The target is the DUF4298 domain-containing protein from Chloroflexota.

Target sequence: MLKVQIKEEYADILDPLQESVDEALHRYALEKVQTRILELEQRAQDWEERYGCSYDLFAYRTATDEEYVKQLDASAATQQWEGDLISWEFDTEALREWRRHLQKLLIK

Starting binder sequence: VNLQDAEPDLFYAAVGQVQNFLSTQKVDEKHEIEFPPVRLAIFRALLNKFKEFIKGLDSDITEEELEKKFDEFVKDFLKYADEEVEKFKKEIN

Predicted structure:
């Protein structure tokens, strides 16, 4: 259990206090999680537009297809694909994590 | 500082600096073509070490302290990356 200090002026307004704080935090957390998911979904879409495929396919092809990698290395637009791969992985993991947060908020 | 909001921008900045460092490292023309596992391993180490860097920060860190600690993190990581590249260069001799 986490403990936080609340300004006394809020206690006079929020009655019953515990339930009121819990509802406000749930609403704020839900809004924050939804906003973050939308941002991460936009980043995923930007990656898919850049490389023309899903992350899973991109990771597979870059690991197994030497001709694909040669094509990536040959273009100024894609020659930094190794950094993009790890950045895209970072975004993919973050999206999965935030979607788990959403599930927890909706279930209780 | 809100670390959750800052984290992606910091990671992208770190990736950019590692990409720039690696672009200055020439093993030879043929090894750059053959899926150099050292470079990918360095990027994977960056992801793992960055996660630990973020976990180690105080939740109330100031923007100024965050910038300073981030610069130190990147400097330390680039030193690690340089050592890994030099190990690889010795192994191919």

Every structure and every verdict on binding here is computed, read from predicted complexes and the scores of their interfaces; nothing was measured.

### Round 1: F11Y

The edit is F11Y, on the first helix of the binder. Its effect on binding is predicted to be strongly negative. In the parent, which is the starting design, Phe11 packs against the target's Ile86 and Phe90. With tyrosine there, the model no longer settles on a trustworthy arrangement, so no new contacts can be read. The edit adds only a hydroxyl, and a likely reason is that this polar group is poorly tolerated in a greasy contact. The parent is unchanged.

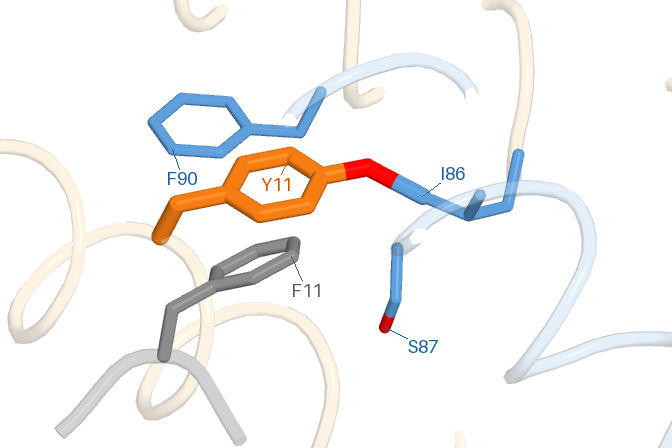
Close-up of F11Y with target residues Ile86, Ser87 and Phe90; the old side chain is gray, the new one orange and the target blue. Here and below, any dashes link polar atoms that lie close in one sampled model; only those that persist from model to model count as bonds in the text.

### Round 2: Q19E

The edit is Q19E, further along helix 1. If it is made, the binder is expected to bind the target about equally well. Gln19 packs on the target's Gln80; Glu19 packs on Gly83 instead and brings its negative charge close to the target's Asp84. One contact replaces another, and the nearby like charge may cancel any gain. The parent stays as it was.

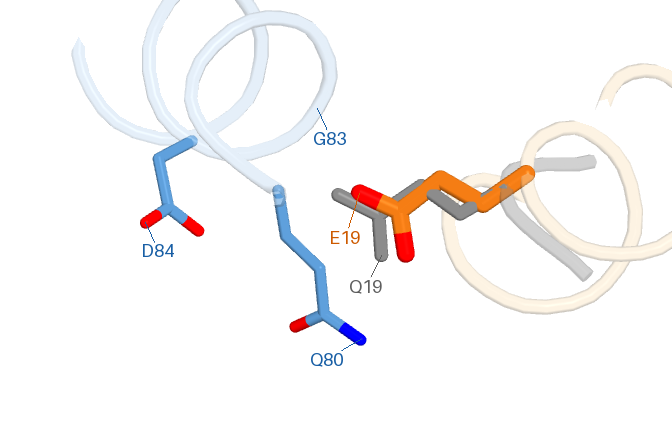
Close-up of Q19E with target residues Gln80, Gly83 and Asp84.

### Round 3: L47P, F50Q, K51Y

Three edits on helix 2 are made together: L47P, F50Q and K51Y. Status of the set: predicted affinity much diminished versus the parent. Leu47 packs on the target's Ile86, Glu89 and Phe90, Phe50 packs on Phe90, and Lys51 forms a salt bridge with Glu93. None of these contacts can be traced in the variant, whose predicted pose is unreliable. Proline tends to disrupt helices, which may contribute, but the three edits can't be separated. None is kept.

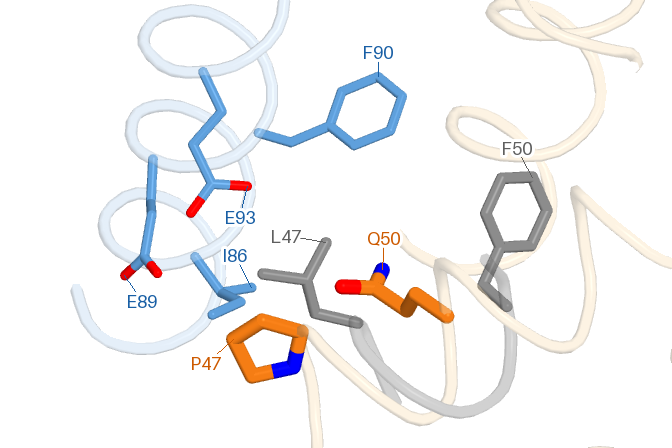
Close-up of L47P and F50Q, laid onto the parent's pose, with target residues Ile86, Glu89, Phe90 and Glu93.

### Round 4: L47R

Here L47R is made alone. With it, the computed affinity of the binder for the target falls steeply. Leu47 sits on helix 2 against the target's Ile86, Glu89 and Phe90, a mixed patch of two hydrophobic residues and one acid. Arginine could in principle answer the acid, yet the model finds no dependable pose for it. Losing leucine's hydrophobic packing probably costs more here than the new charge returns. The parent keeps Leu47.

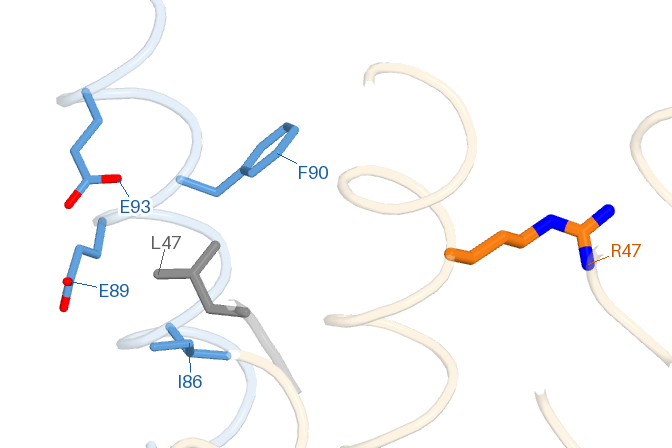
Close-up of L47R, laid onto the parent's pose, with target residues Ile86, Glu89, Phe90 and Glu93.

### Round 5: V15Y, R39A, L40F

The edits are V15Y on helix 1 with R39A and L40F on helix 2. It would seem that together they leave predicted affinity for the target far lower. In the parent, Val15 packs on the target's Gly83 and Ile86, Arg39 packs on Glu82 and forms a salt bridge with it, and Leu40 also rests on Glu82. The variant gives no reliable interface to compare. Two larger side chains and a lost positive charge are all plausible causes, and this round can't divide the blame. The parent is retained.

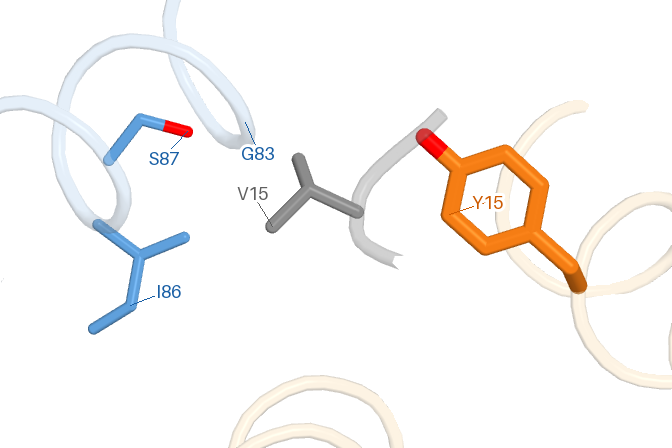
Close-up of V15Y, laid onto the parent's pose, with target residues Gly83, Ile86 and Ser87.

### Round 6: F43L

The edit is F43L, in the middle of helix 2. The effect on binding is predicted to be neutral. Phe43 packs on the target's Glu82, Gly83 and Ile86; Leu43 keeps Glu82 and Ile86 and gives up Gly83. The smaller side chain is still hydrophobic, which probably suffices at this spot. The parent holds on to Phe43.

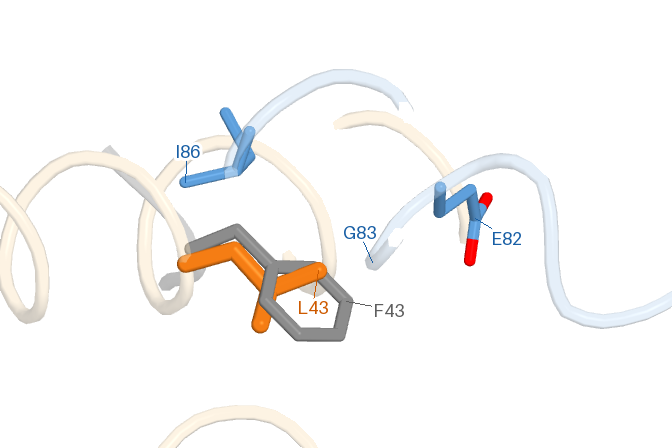
Close-up of F43L with target residues Glu82, Gly83 and Ile86.

### Round 7: Q4N, I33K

The edits are Q4N, near the start of helix 1, and I33K, on helix 2. If both are made, the binder is expected to bind the target better. Asn4 keeps the backbone hydrogen bond to the target's Arg36 and the packing on Trp98, but the hydrogen bond that Gln4 had with Lys32 is gone. Position 33 has no steady target contact before or after. Nearby, the binder's Asp5 loses its salt bridge with Arg36 and comes close to Glu39, a like charge, while Pro8 now packs on Arg36. These contacts don't explain the gain, and neither edit can claim it. Both are carried into the new parent.

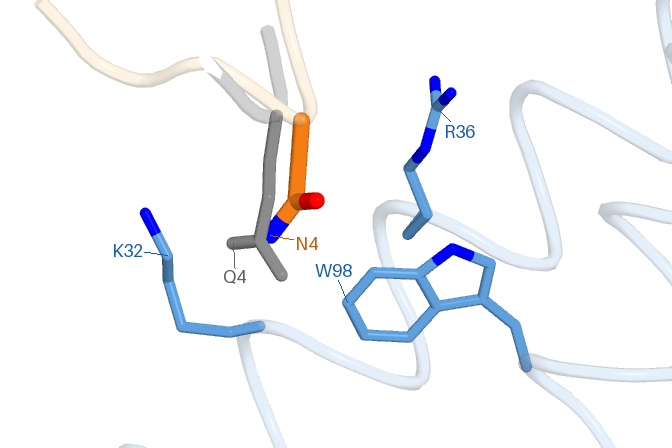
Close-up of Q4N with target residues Lys32, Arg36 and Trp98.

### Round 8: R44H, F50V

Two helix 2 edits come together: R44H and F50V. Status of the pair: predicted affinity far below the parent's. Arg44 forms a salt bridge with the target's Glu89; His44 makes a hydrogen bond to it and packs on Ile86. Phe50 packs on Phe90, whereas Val50 has no steady contact. On helix 1, Asp9 loses its salt bridge with Arg43 and Tyr12 its packing on Asp91. A weaker charge and a smaller hydrophobic group may both matter, in unknown proportion. Neither edit is kept.

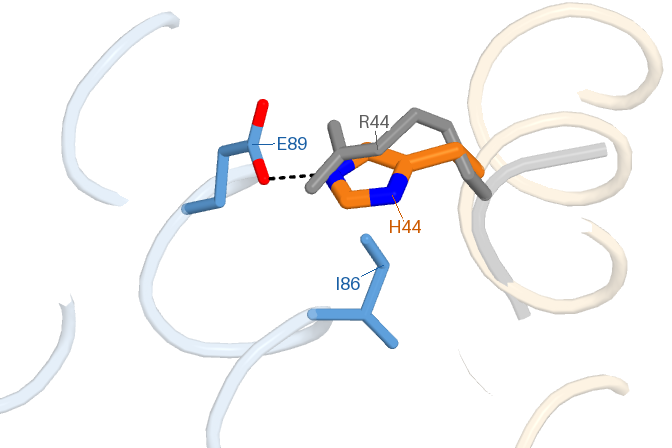
Close-up of R44H with target residues Ile86 and Glu89.

### Round 9: L47K

L47K is tried alone. With this edit, the computed affinity for the target drops sharply. Leu47 still packs on the target's Ile86, Glu89 and Phe90 in this parent, and the lysine variant has no pose clear enough to show what replaces that. As with arginine, the likely problem is a charged side chain taking the place of a hydrophobic one. Leu47 stays in the parent.

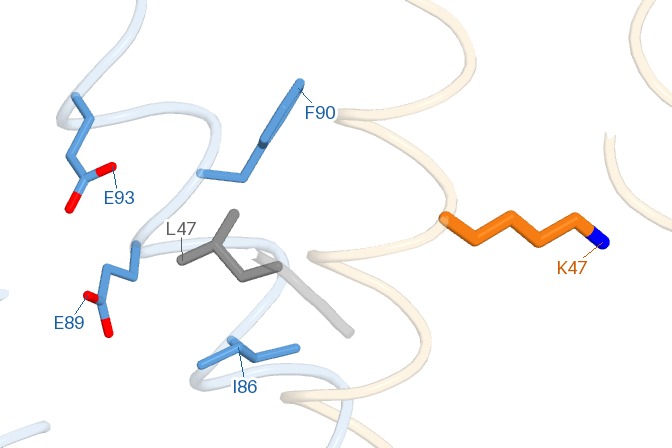
Close-up of L47K, laid onto the parent's pose, with target residues Ile86, Glu89, Phe90 and Glu93.

### Round 10: N4L, F43Y

The edits are N4L on helix 1 and F43Y on helix 2. It would seem that they leave predicted affinity where it was. Leu4 retains both the backbone hydrogen bond to the target's Arg36 and the packing on Trp98. Tyr43 packs on Glu82, Gly83 and Ile86, just as Phe43 does. The unchanged contacts fit the unchanged verdict, although two opposing effects could also cancel. The parent keeps Asn4 and Phe43.

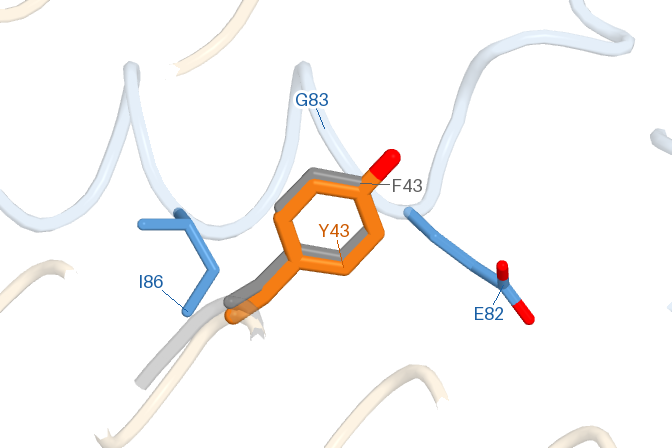
Close-up of F43Y with target residues Glu82, Gly83 and Ile86.

### Round 11: D9S, Q19E

Both edits, D9S and Q19E, lie on helix 1. Their joint effect on binding is predicted to be neutral. Asp9 forms a salt bridge with the target's Arg43, which Ser9 can't do. Gln19 loses its hydrogen bond to the backbone of Gln80, and Glu19 packs on Gly83 with its charge near Asp84. Meanwhile the binder's Asp5 regains a salt bridge with Arg36, which may offset some of the loss. Neither edit is carried forward.

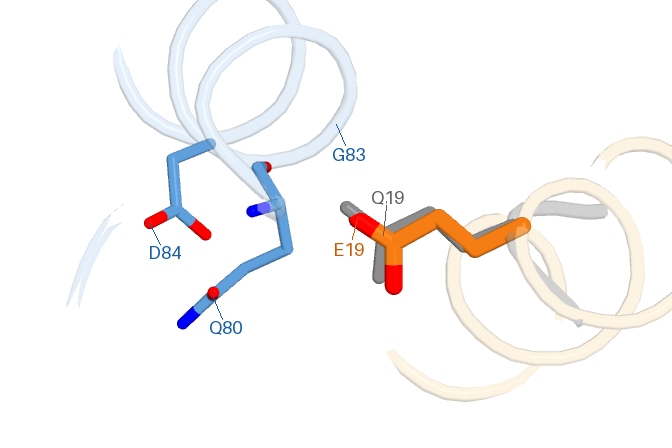
Close-up of Q19E with target residues Gln80, Gly83 and Asp84.

### Round 12: P36R

The edit is P36R, on helix 2. If it is made, the binder is expected to bind the target better. Pro36 has only marginal contact with the target's Glu82. Arg36 forms salt bridges with both Asp73 and Glu82 and packs on Trp81, at the cost of Arg39's packing on Glu82. A positive charge between two acids is the probable reason, and here the edit stands alone, so the gain is its own. Arg36 joins the parent.

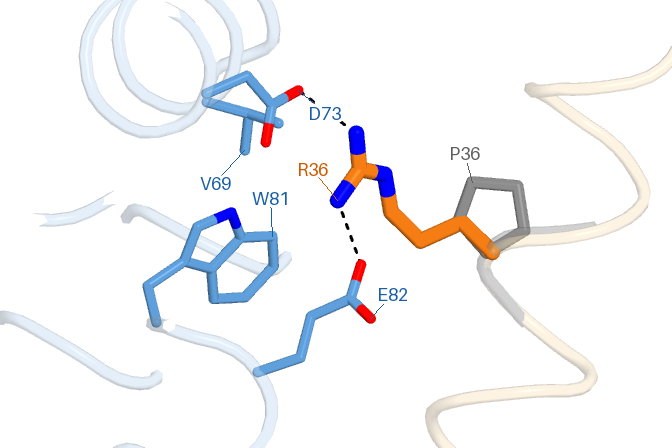
Close-up of P36R with target residues Val69, Asp73, Trp81 and Glu82.

### Round 13: Y12F, R36A, F43L

The three edits are Y12F on helix 1 with R36A and F43L on helix 2. Status of the set: predicted affinity diminished versus the parent. Tyr12 packs on the target's Trp47, and Phe12 has no steady contact. Ala36 loses the salt bridges with Asp73 and Glu82. Leu43 again keeps Glu82 and Ile86 without Gly83. Lost charge pairing at position 36 is a reasonable suspect, but the set doesn't prove it. The parent is unchanged.

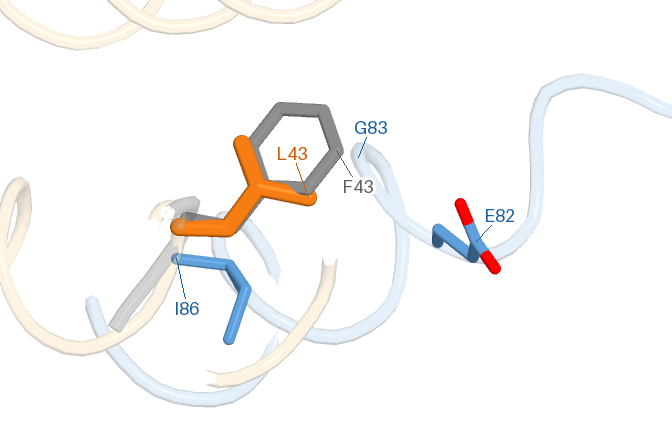
Close-up of F43L with target residues Glu82, Gly83 and Ile86.

### Round 14: P8Q, F43L, L47K

The edits are P8Q on helix 1 with F43L and L47K on helix 2. With all three, the computed affinity for the target rises. Pro8 only grazes the target, while Gln8 makes a hydrogen bond to Arg36 and packs on Leu40, Arg43 and Phe90. Leu43 behaves as before. Lys47 gives up Ile86 but packs on Glu89, Phe90 and Glu93 and forms salt bridges with both acids. The binder's Glu7 also gains a salt bridge with Arg36. The added polar and charged pairings may account for the gain, though no single edit can be credited. L47K did badly alone in an earlier parent, so its value seems to depend on its surroundings. All three enter the new parent.

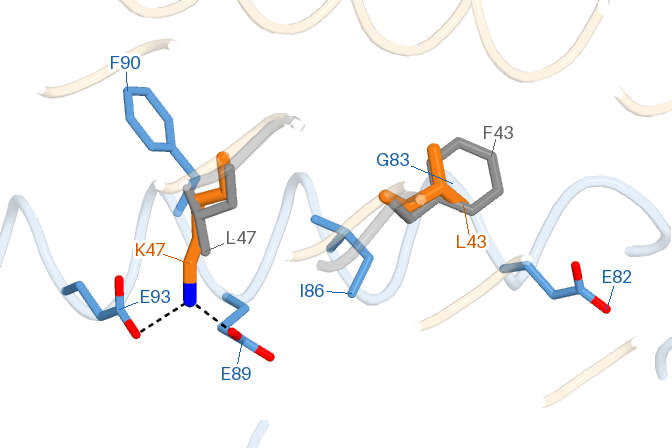
Close-up of L47K and F43L with target residues Glu82, Gly83, Ile86, Glu89, Phe90 and Glu93.

### Round 15: Q8Y, Q19E

The edits are Q8Y and Q19E, both on helix 1. It would seem that they leave predicted affinity for the target lower. Tyr8 packs on Leu40 and Arg43 but loses Gln8's hydrogen bond to Arg36 and its packing on Phe90. Glu19 still packs on Gly83 and adds a hydrogen bond to that residue's backbone. The salt bridges from the binder's Glu7 to Arg36 and Asp9 to Arg43 disappear. Since Q19E is neutral by itself in the starting design, Q8Y is the likelier cause. The parent keeps both glutamines.

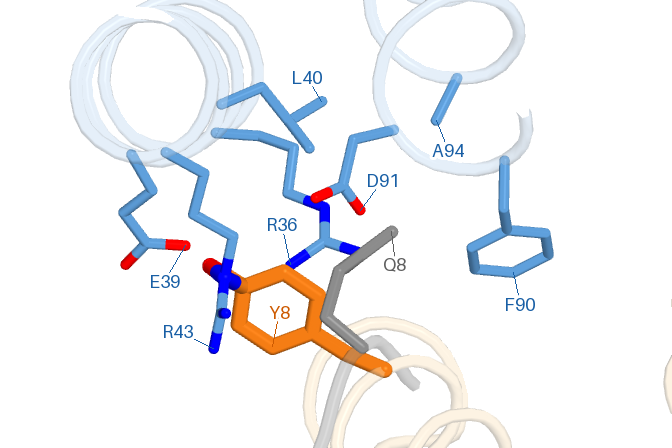
Close-up of Q8Y with target residues Arg36, Glu39, Leu40, Arg43, Phe90, Asp91 and Ala94.

### Round 16: F11Y, R44I

F11Y returns, now paired with R44I on helix 2. The combined effect on binding is predicted to be negative. Tyr11 keeps Phe11's packing on the target's Ile86, Ser87 and Phe90 and adds a hydrogen bond to the backbone of Ile86. Ile44 loses Arg44's salt bridge with Glu89 and hardly meets Ile86. The binder's Glu7 also loses its salt bridge with Arg36. Missing charge pairs are a plausible reason, but the edits aren't separated. Neither is kept.

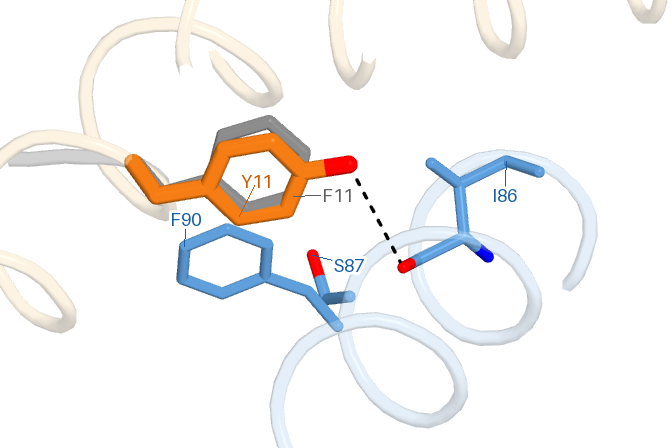
Close-up of F11Y with target residues Ile86, Ser87 and Phe90.

### Round 17: D9E

The edit is D9E, on helix 1. If it is made, the binder is expected to bind the target about equally well. Asp9 forms a salt bridge with the target's Arg43, and so does Glu9. The charge is the same and the side chain slightly longer, which probably explains the indifference. Asp9 stays.

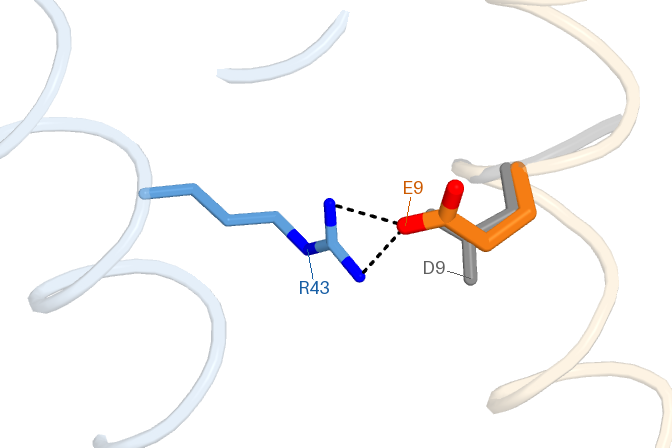
Close-up of D9E with target residue Arg43.

### Round 18: V15S, R36W, L40Y

The edits are V15S on helix 1 with R36W and L40Y on helix 2. Status of the set: predicted affinity far below the parent's. Val15 packs on the target's Gly83, Arg36 forms salt bridges with Asp73 and Glu82, and Leu40 packs on Glu82. The variant's pose is too uncertain to show what follows. Tryptophan can't replace arginine's charge, which may be part of the trouble, but the shares are unknown. All three edits are dropped.

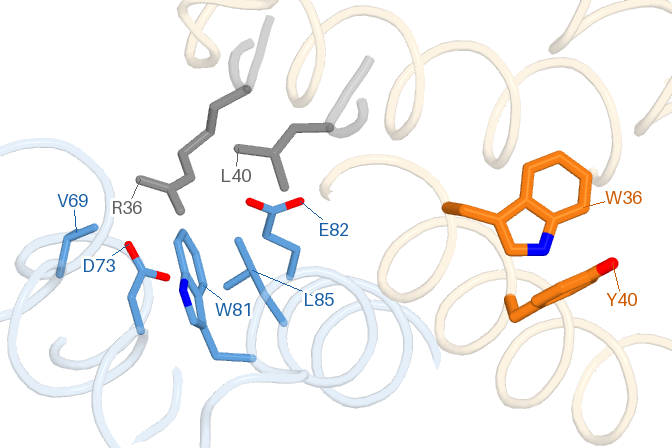
Close-up of R36W and L40Y, laid onto the parent's pose, with target residues Val69, Asp73, Trp81, Glu82 and Leu85.

### Round 19: R39I

The edit is R39I, alone on helix 2. With it, the computed affinity for the target falls a long way. Arg39 forms a salt bridge with the target's Glu82; isoleucine has no charge to offer, and the model loses its confident pose. The lost charge pairing is the simplest explanation. The parent keeps Arg39.

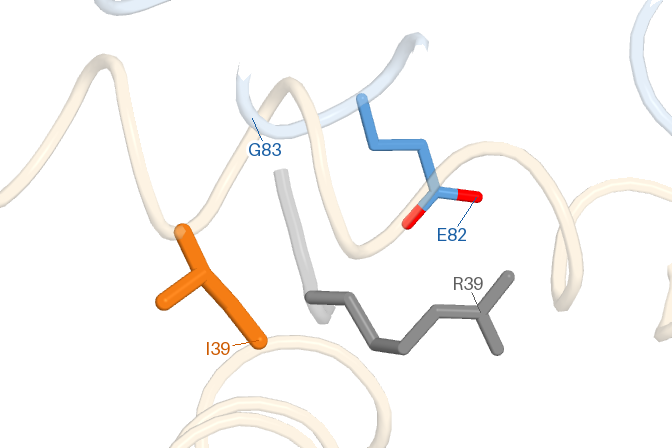
Close-up of R39I, laid onto the parent's pose, with target residues Glu82 and Gly83.

### The best design

The best design is the parent that came out of round 14. It carries Q4N, P8Q, I33K, P36R, F43L and L47K, and is predicted to bind far better than the starting design.

Final binder sequence: VNLNDAEQDLFYAAVGQVQNFLSTQKVDEKHEKEFRPVRLAILRALKNKFKEFIKGLDSDITEEELEKKFDEFVKDFLKYADEEVEKFKKEIN

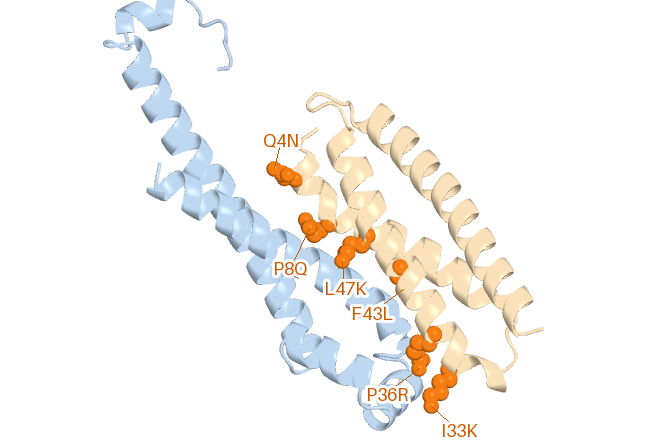
The whole final complex, with the target in pale blue, the binder in pale orange and the side chains that differ from the start as orange spheres.

### What this target wants from a binder

The predictions favor a two-helix binder that pairs a small hydrophobic core with many charges. On helix 1, position 11 calls for phenylalanine against Ile86 and Phe90: tyrosine is much worse alone and also appears in a losing pair. Position 8 seems to suit glutamine better than tyrosine, though both were tested only in company. Position 9 is forgiving: glutamate matches aspartate, and even serine passes alongside Q19E.

Helix 2 faces an acidic stretch of the target, and positive side chains serve it well. Arginine at 36, near Asp73 and Glu82, has the clearest support for a gain, and arginine at 39 the clearest support for being needed. Arginine at 44, facing Glu89, looks useful, but its replacements always came with other edits. Position 43 needs only a hydrophobic or aromatic side chain, since leucine and tyrosine both hold up.

Position 47 carries a warning. Lysine or arginine alone in place of leucine is predicted to be very harmful, yet lysine sits in the best design, where it pairs with Glu89 and Glu93. It is best judged together with its neighbors.

The predictions advise against removing positive charge near Glu82 and against adding a hydroxyl at position 11. Changes at 15, 40 and 50 appear only in losing sets, so keeping valine, leucine and phenylalanine there is the cautious choice, not a proven rule.